Editing a nanobody against alkylmercury lyase

Target, alkylmercury lyase: MSGRSRRQVDELSQLGRIRLDDRRRVTGSGGLSVGPDRHQIELDGRKFWTWCAYDVVGIFGALRASGEARSASPFSGTALEVHFRDGRPLAPQLVLFRPDEADLACCSSVYDDWCPNSNFFESEDAAWIWSRGRGLQGRVLTLDEAAKLATREWGQLTGGLRI

Starting nanobody, numbered sequentially along the chain: QVQLQESGGGLVQPGGSLRLSCAASGDISSFTFVGWYRQAPGHQRELVAVKTSSGKTYYTESVKGRFTISRDNARKMVYLQMNSLKPEDTAVYYCNADGPGSGSYSDGGELYWGQGTQVTVSS

The predicted pose of the binder on its target:
Amino acid sequence: MSGRSRRQVDELSQLGRIRLDDRRRVTGSGGLSVGPDRHQIELDGRKFWTWCAYDVVGIFGALRASGEARSASPFSGTALEVHFRDGRPLAPQLVLFRPDEADLACCSSVYDDWCPNSNFFESEDAAWIWSRGRGLQGRVLTLDEAAKLATREWGQLTGGLRI
Amino acid sequence: QVQLQESGGGLVQPGGSLRLSCAASGDISSFTFVGWYRQAPGHQRELVAVKTSSGKTYYTESVKGRFTISRDNARKMVYLQMNSLKPEDTAVYYCNADGPGSGSYSDGGELYWGQGTQVTVSS
């Protein structure tokens, strides 16, 4: 039984659906991570991490939580901080790039192939210049727009990951 | 719908200068941004410079202070002035423009590319 579970865990990890540490313990699933990853969030005084920026807004929205997230613009390296109140982002100048899901249908790994491309940016210009230069297709959203979309999607997934 | 053609590339010694030109076949005055990218053999295409419709400019760090992007909407031209050239600037340079072809800014526009012009910096 544990041998079959170990093979299934290896296969899921190769597909980028779960993350493992050096001792092969699960450290992340469904976009939320209990160990350091791309984006940091603080929920109820506890630190967690997410795989992508879209997960940040989705988690806060689905939980209707208050707290903060810390990330960096991949365009400029600028540190970005987003405060949330009752699931709503309080950062009207920031935007989020959400890559198209068509690449997910052809890709083997959400974590490796999609998540790195979903980021916060200091402006629409930064998001478009960065994403276009990398040949990425997607949408540039205000954080309010992103929160509405991600909250619906994360609301369907919040029961799948225990914190 | 819009075609872009680069010119002005060539062989130049380190420390030299070149001016690249990009001619557009149609009006580019309403385009969200125009820019230059480059690709060296075995490398991914990378940003060099972008100028937005509002006039803001963005440069990759390795070219700041040496390269200047400009545009002339009346003549449908985009330029890249390259000064103090270094061997690492050797690449094919591509003009691009992000135009209003398909939709709103939030959905992205049509991205147009030229065929490229070779720049070689060598002693």

All structures and outcomes here are computed predictions of the interface, untested by experiment.

Step 1. The edit L111S, in the binder's CDR3, was computed to be favorable and became the running best. Both leucine and serine packed against Arg132 on a target helix, so no new contact explained the gain. A polar side chain may suit the surroundings of this charged residue better than a hydrophobic one.

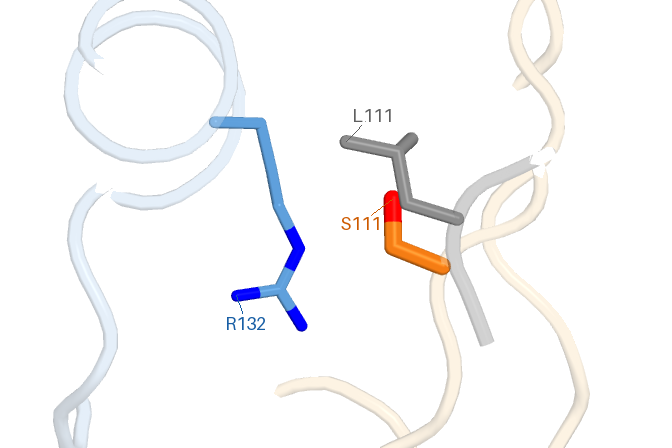
L111S beside target Arg132, with the old side chain in gray, the new one in orange and the target in blue. Dashes in these pictures mark polar contacts in a single prediction; the discussion ignores those that don't recur across predictions.

Step 2. Y58H, in CDR2, gave a large predicted loss and was dropped. Tyr58 had packed against the target's Phe75, Asp125 and Ile129 and hydrogen-bonded to Asp125, whereas the histidine variant could not be placed reliably. The smaller, more polar ring probably could not combine tyrosine's hydrophobic coverage with the reach of its hydroxyl.

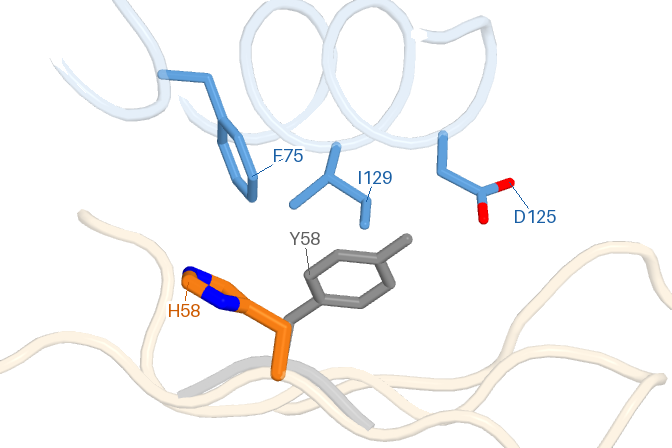
Y58H laid onto the earlier pose, with target Phe75, Asp125 and Ile129.

Step 3. With S104W, in CDR3, the design was inferior by the score, and serine stayed. Ser104 had made no consistent contact with the target, yet tryptophan left the binding mode uncertain. No lost contact accounted for this, though the bulky ring may have disturbed the loop.

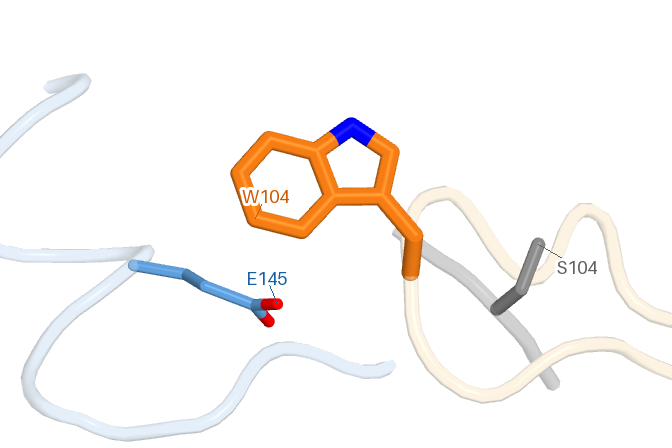
S104W laid onto the earlier pose, with target Glu145.

Step 4. G108P, also in CDR3, brought a predicted gain and was carried forward. The glycine backbone had hydrogen-bonded to target Arg132; proline instead packed against both Trp128 and Arg132. The binder's Phe33 also exchanged its contact with Arg132 for one with Asp125. Proline restricts the backbone and offers a compact nonpolar ring, and either property could have helped the loop settle against the helix.

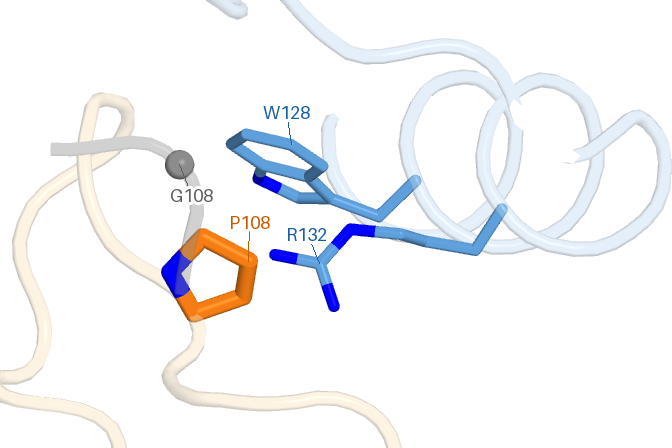
G108P with target Trp128 and Arg132, the old binder laid onto the new pose.

Step 5. S111D was computed to be strongly unfavorable and was discarded. Ser111 had by now only grazed target Arg132, and with aspartate no dependable pose emerged. An acid near an arginine might promise a salt bridge, but the binder's Asp98 already paired with Arg132, and another negative charge may have been hard to accommodate.

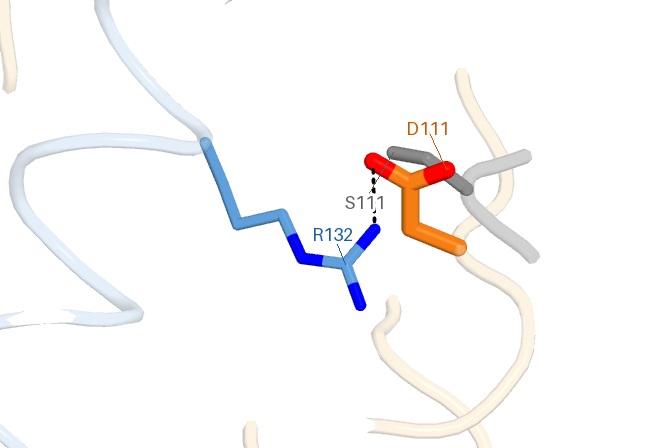
S111D beside target Arg132.

Step 6. Two CDR3 edits, S106G and S111Q, together proved superior by the score, and both entered the running best. Ser106 had lightly brushed the target's Trp128 and Arg139, whereas Gly106 made a backbone hydrogen bond to Trp128. Gln111, longer than serine and still uncharged, packed against Arg132 and hydrogen-bonded to its backbone. Either edit, or both, could have supplied the gain.

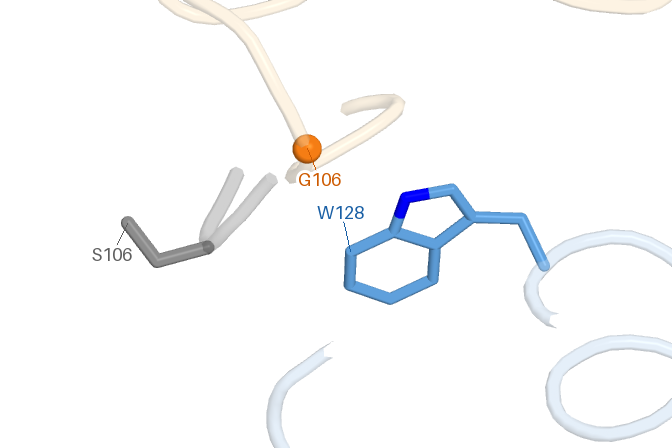
S106G with target Trp128, the old binder laid onto the new pose.

Step 7. A large predicted loss followed G109D, so this CDR3 glycine was retained. Its backbone had hydrogen-bonded to target Arg132, but aspartate made no lasting contact. The binder shifted: Phe33 left Ile129 and gained Arg132, and framework Tyr37 bonded to the backbone of Ile129. The hydrogen bond from binder Gly106 and the salt bridge from binder Asp107 to Arg132 both disappeared. The loop may have needed glycine's flexibility or small size here.

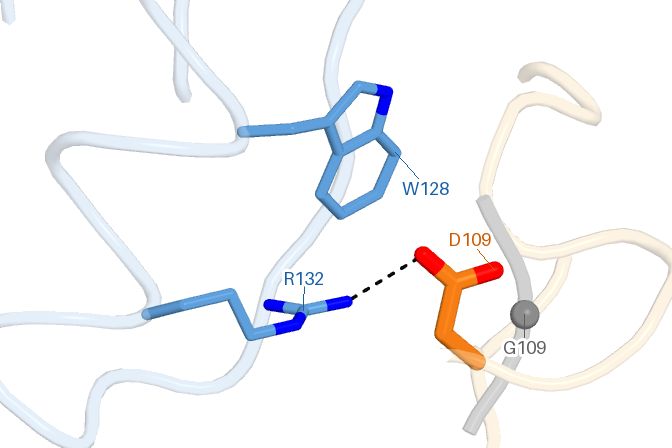
G109D with target Trp128 and Arg132, the old binder laid onto the new pose.

Step 8. P108Y was inferior by the score to the running best, which stood. Tyrosine kept proline's contacts with target Trp128 and Arg132 and reached Leu136 and Gln137 as well, but the binder lost its Gly106 hydrogen bond and Asp107 salt bridge. Broader contact apparently did not make up for a change in how the loop sat.

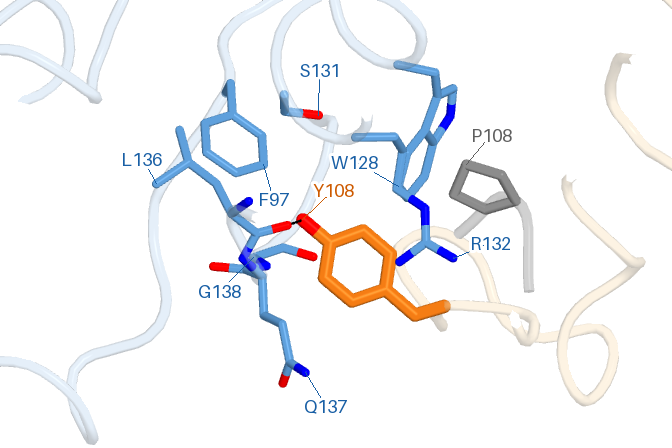
P108Y among target residues including Trp128, Arg132, Leu136 and Gln137, the old binder laid onto the new pose.

Step 9. The CDR3 edit D98E came out as a large predicted loss and was not kept. Asp98 had formed a salt bridge with target Arg132, while the glutamate variant found no convincing placement. Since the charge was unchanged, the extra methylene probably spoiled the geometry of the pair or of the loop around it.

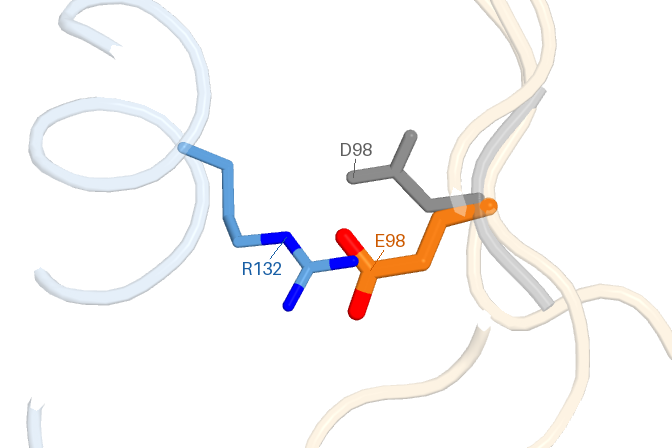
D98E laid onto the earlier pose, with target Arg132.

Step 10. Y105W and P108M, made together in CDR3, were computed to be unfavorable, and neither was adopted. Tyr105 had only skimmed target Glu124; tryptophan packed against Trp128, and methionine kept proline's partners, Trp128 and Arg132. The pose moved, and binder Asp98 added packing against Arg132, but the bonds from Gly106 and Asp107 were lost. That resembled step 8, although the loss could not be assigned to one edit.

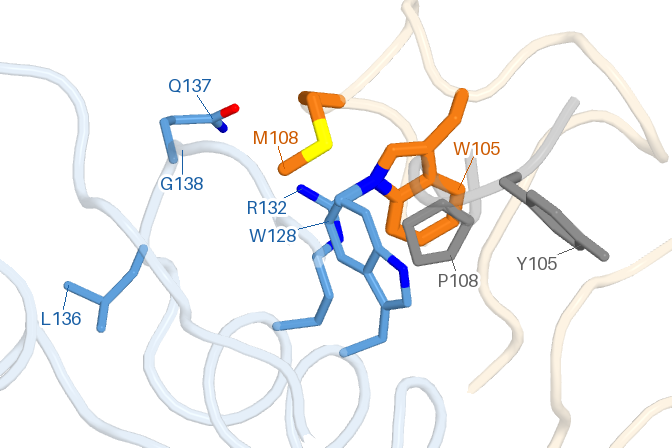
P108M and Y105W near target Trp128, Arg132 and Gln137, the old binder laid onto the new pose.

Step 11. F33I, in CDR1, was far inferior by the score and was set aside. Phe33 had lain against Asp125, Trp128 and Ile129 on the target helix, and with isoleucine the complex could not be modelled with confidence. Hydrophobicity alone seemed insufficient, perhaps because a branched side chain could not cover the same surface as a flat ring.

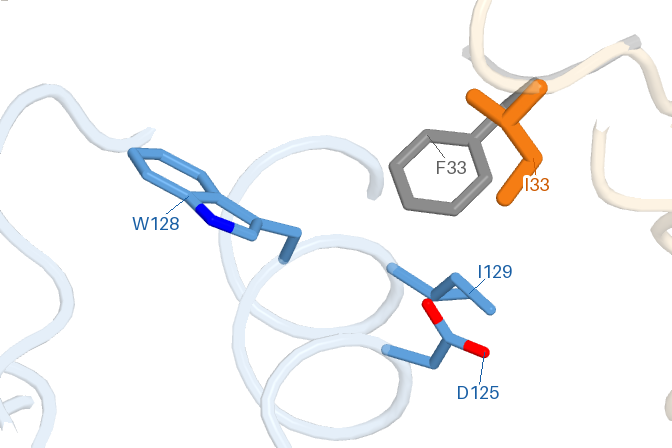
F33I laid onto the earlier pose, with target Asp125, Trp128 and Ile129.

Step 12. For P108S the result was a predicted loss, and proline remained. Serine kept target Trp128, gave up Arg132, packed against Gln137 and made two hydrogen bonds to the backbone of Gly138, on a strand. The binder's Phe33 and Asp98 gained packing on Arg132, and Tyr105 on Leu141, while the bonds from Gly106 and Asp107 vanished. With small and large replacements both faring worse, proline's hold on the backbone seemed a likelier explanation than its size.

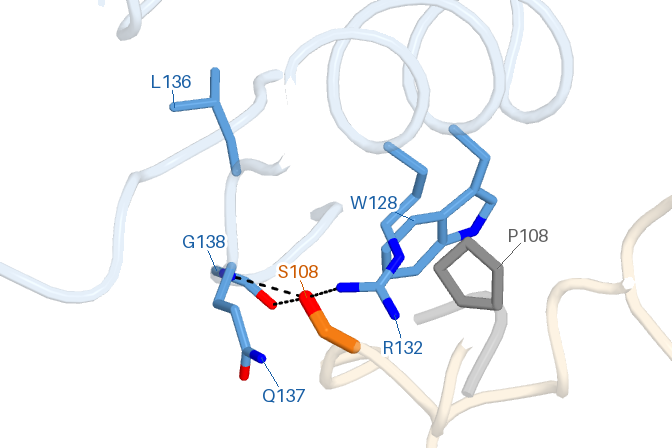
P108S with target Trp128, Arg132, Gln137 and Gly138, the old binder laid onto the new pose.

Step 13. F33L was computed to be markedly unfavorable, leaving the running best unchanged. Leucine still packed against target Trp128 and Ile129 but no longer reached Asp125. In CDR3, Asp98 gained packing on Arg132, while Gly106 and Asp107 lost their bonds to the target. The phenyl ring may thus have both covered the helix and helped position the neighboring loop.

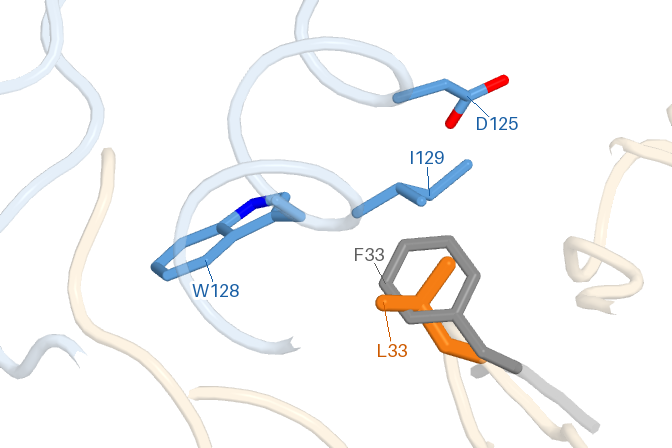
F33L with target Asp125, Trp128 and Ile129.

Step 14. Q111A produced a large predicted loss, so glutamine was kept. Alanine still packed against target Arg132 but could not hydrogen-bond to its backbone. The binder's Asp107 and Pro108 also lost their contacts with Arg132, although Tyr37 gained a bond to the backbone of Ile129. Taken with the leucine, serine and aspartate variants, this suggested that position 111 preferred an uncharged hydrogen-bond donor.

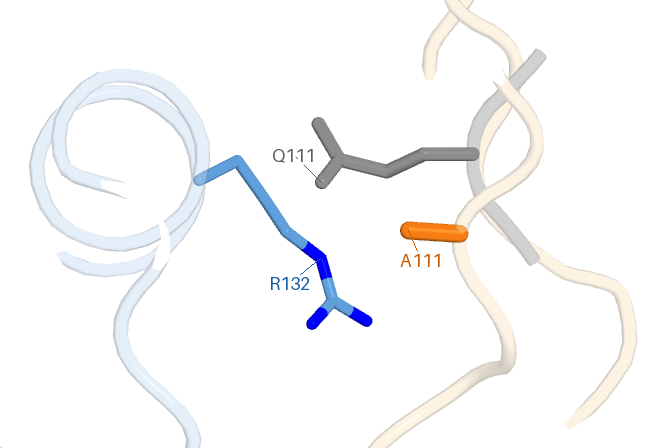
Q111A beside target Arg132.

Step 15. T52R, in CDR2, left the design far inferior by the score and was rejected. Thr52 had made only glancing contact with target Asp125, and the arginine variant had no trustworthy pose. Despite its complementary charge, the long side chain may have crowded the area where binder Phe33 and Tyr58 met Asp125.

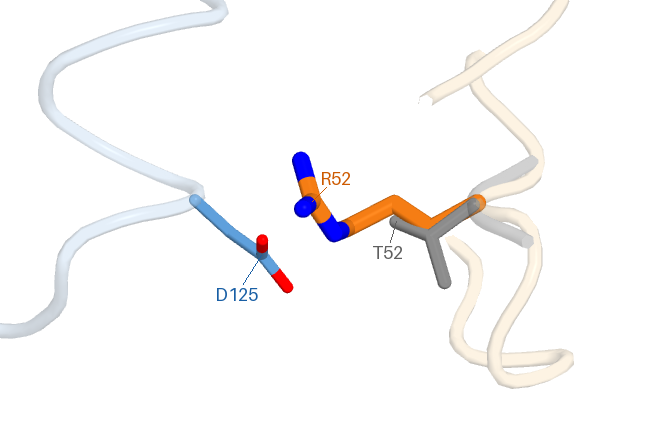
T52R laid onto the earlier pose, with target Asp125.

Step 16. The edit F33W was computed to be strongly unfavorable, and phenylalanine stayed. In place of the packing against target Asp125, Trp128 and Ile129, tryptophan yielded no well-defined complex. A larger aromatic had now lost out along with two aliphatic residues, suggesting a close fit to phenylalanine's size and shape.

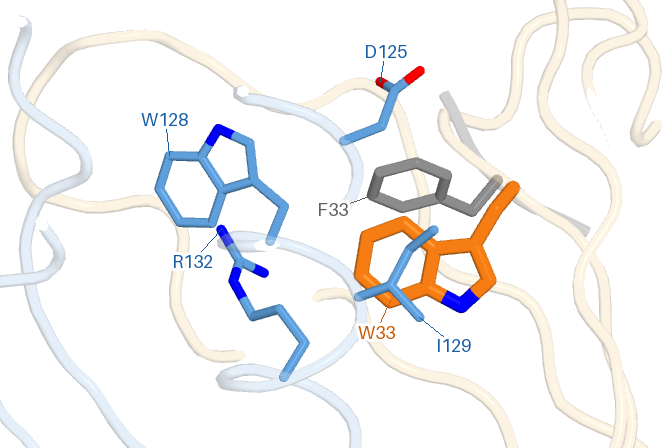
F33W with target Asp125, Trp128, Ile129 and Arg132.

Step 17. T52P registered as a predicted loss and was not carried forward. Proline, like threonine, scarcely reached target Asp125, but the binder's Tyr58 lost its hydrogen bond to that residue. Position 52 therefore seemed to matter indirectly, with proline perhaps altering the CDR2 backbone enough to misalign the tyrosine.

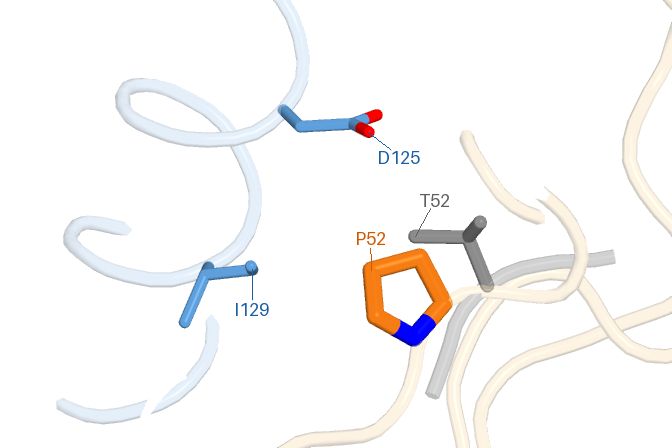
T52P with target Asp125 and Ile129.

Step 18. G99S, in CDR3, was superior by the score and became the running best. Glycine had made no consistent contact, and serine only brushed target Arg132, but the pose shifted. On the binder, framework Leu47 gained packing against Phe75, Asp98 against Arg132, and Pro100 against Trp128. Pro108 left Trp128, and the bonds from Gly106 and Asp107 were lost. The gain probably came from reseating the loop, and it showed that those two bonds, lost in several inferior variants, were not indispensable.

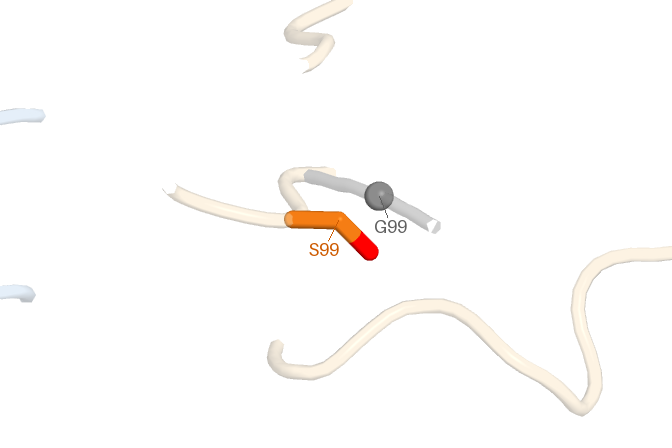
G99S, with no target residue close enough to be drawn.

The best design overall came from step 18 and carried G99S, S106G, G108P and L111Q. It was far superior to the start by the score, and its interface was predicted with confidence.

Final nanobody: QVQLQESGGGLVQPGGSLRLSCAASGDISSFTFVGWYRQAPGHQRELVAVKTSSGKTYYTESVKGRFTISRDNARKMVYLQMNSLKPEDTAVYYCNADSPGSGSYGDPGEQYWGQGTQVTVSS

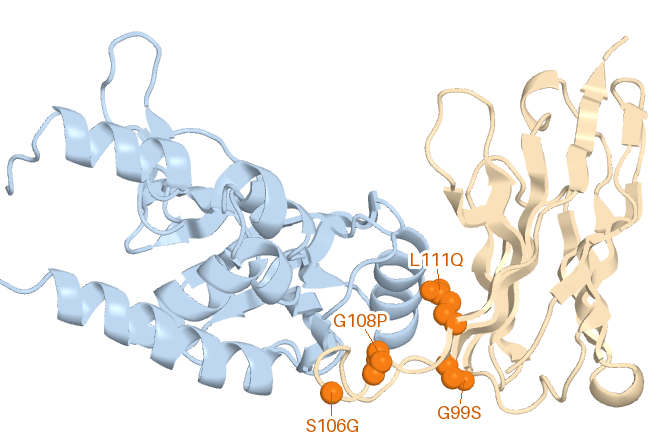
The whole final complex, with the target in pale blue, the binder in pale orange and the side chains that differ from the start as orange spheres.

The predictions favored a binder that covered the target helix from Asp125 to Gly133 with closely fitting side chains. Binder position 33 called for phenylalanine against Asp125, Trp128 and Ile129, and position 58 for tyrosine, which packed against Phe75 and Ile129 and hydrogen-bonded to Asp125. The binder's Leu47 and Val50 added hydrophobic packing on Ile129, and Tyr37 lay against Gly133, though these three were never varied.

At target Arg132, the predictions favored a short acid at binder position 98 for the salt bridge and an uncharged donor, glutamine, at 111 for the backbone hydrogen bond. The CDR3 loop did best with Ser99, Pro108 and Gly109. In its final arrangement, Pro100 packed against Trp128 and Arg132, the Pro108 backbone bonded to Arg132, and Ser104 hydrogen-bonded to the target's Asp100.

The changes to avoid, by these predictions, were resizing the binder's side chains at 33, 58 or 98, adding acids at 109 or 111, cutting 111 back to alanine, replacing Pro108, and placing tryptophan at 104 or arginine or proline at 52. Neither an opposite charge nor additional contacts ensured a predicted gain, and fit to the helix appeared to matter more.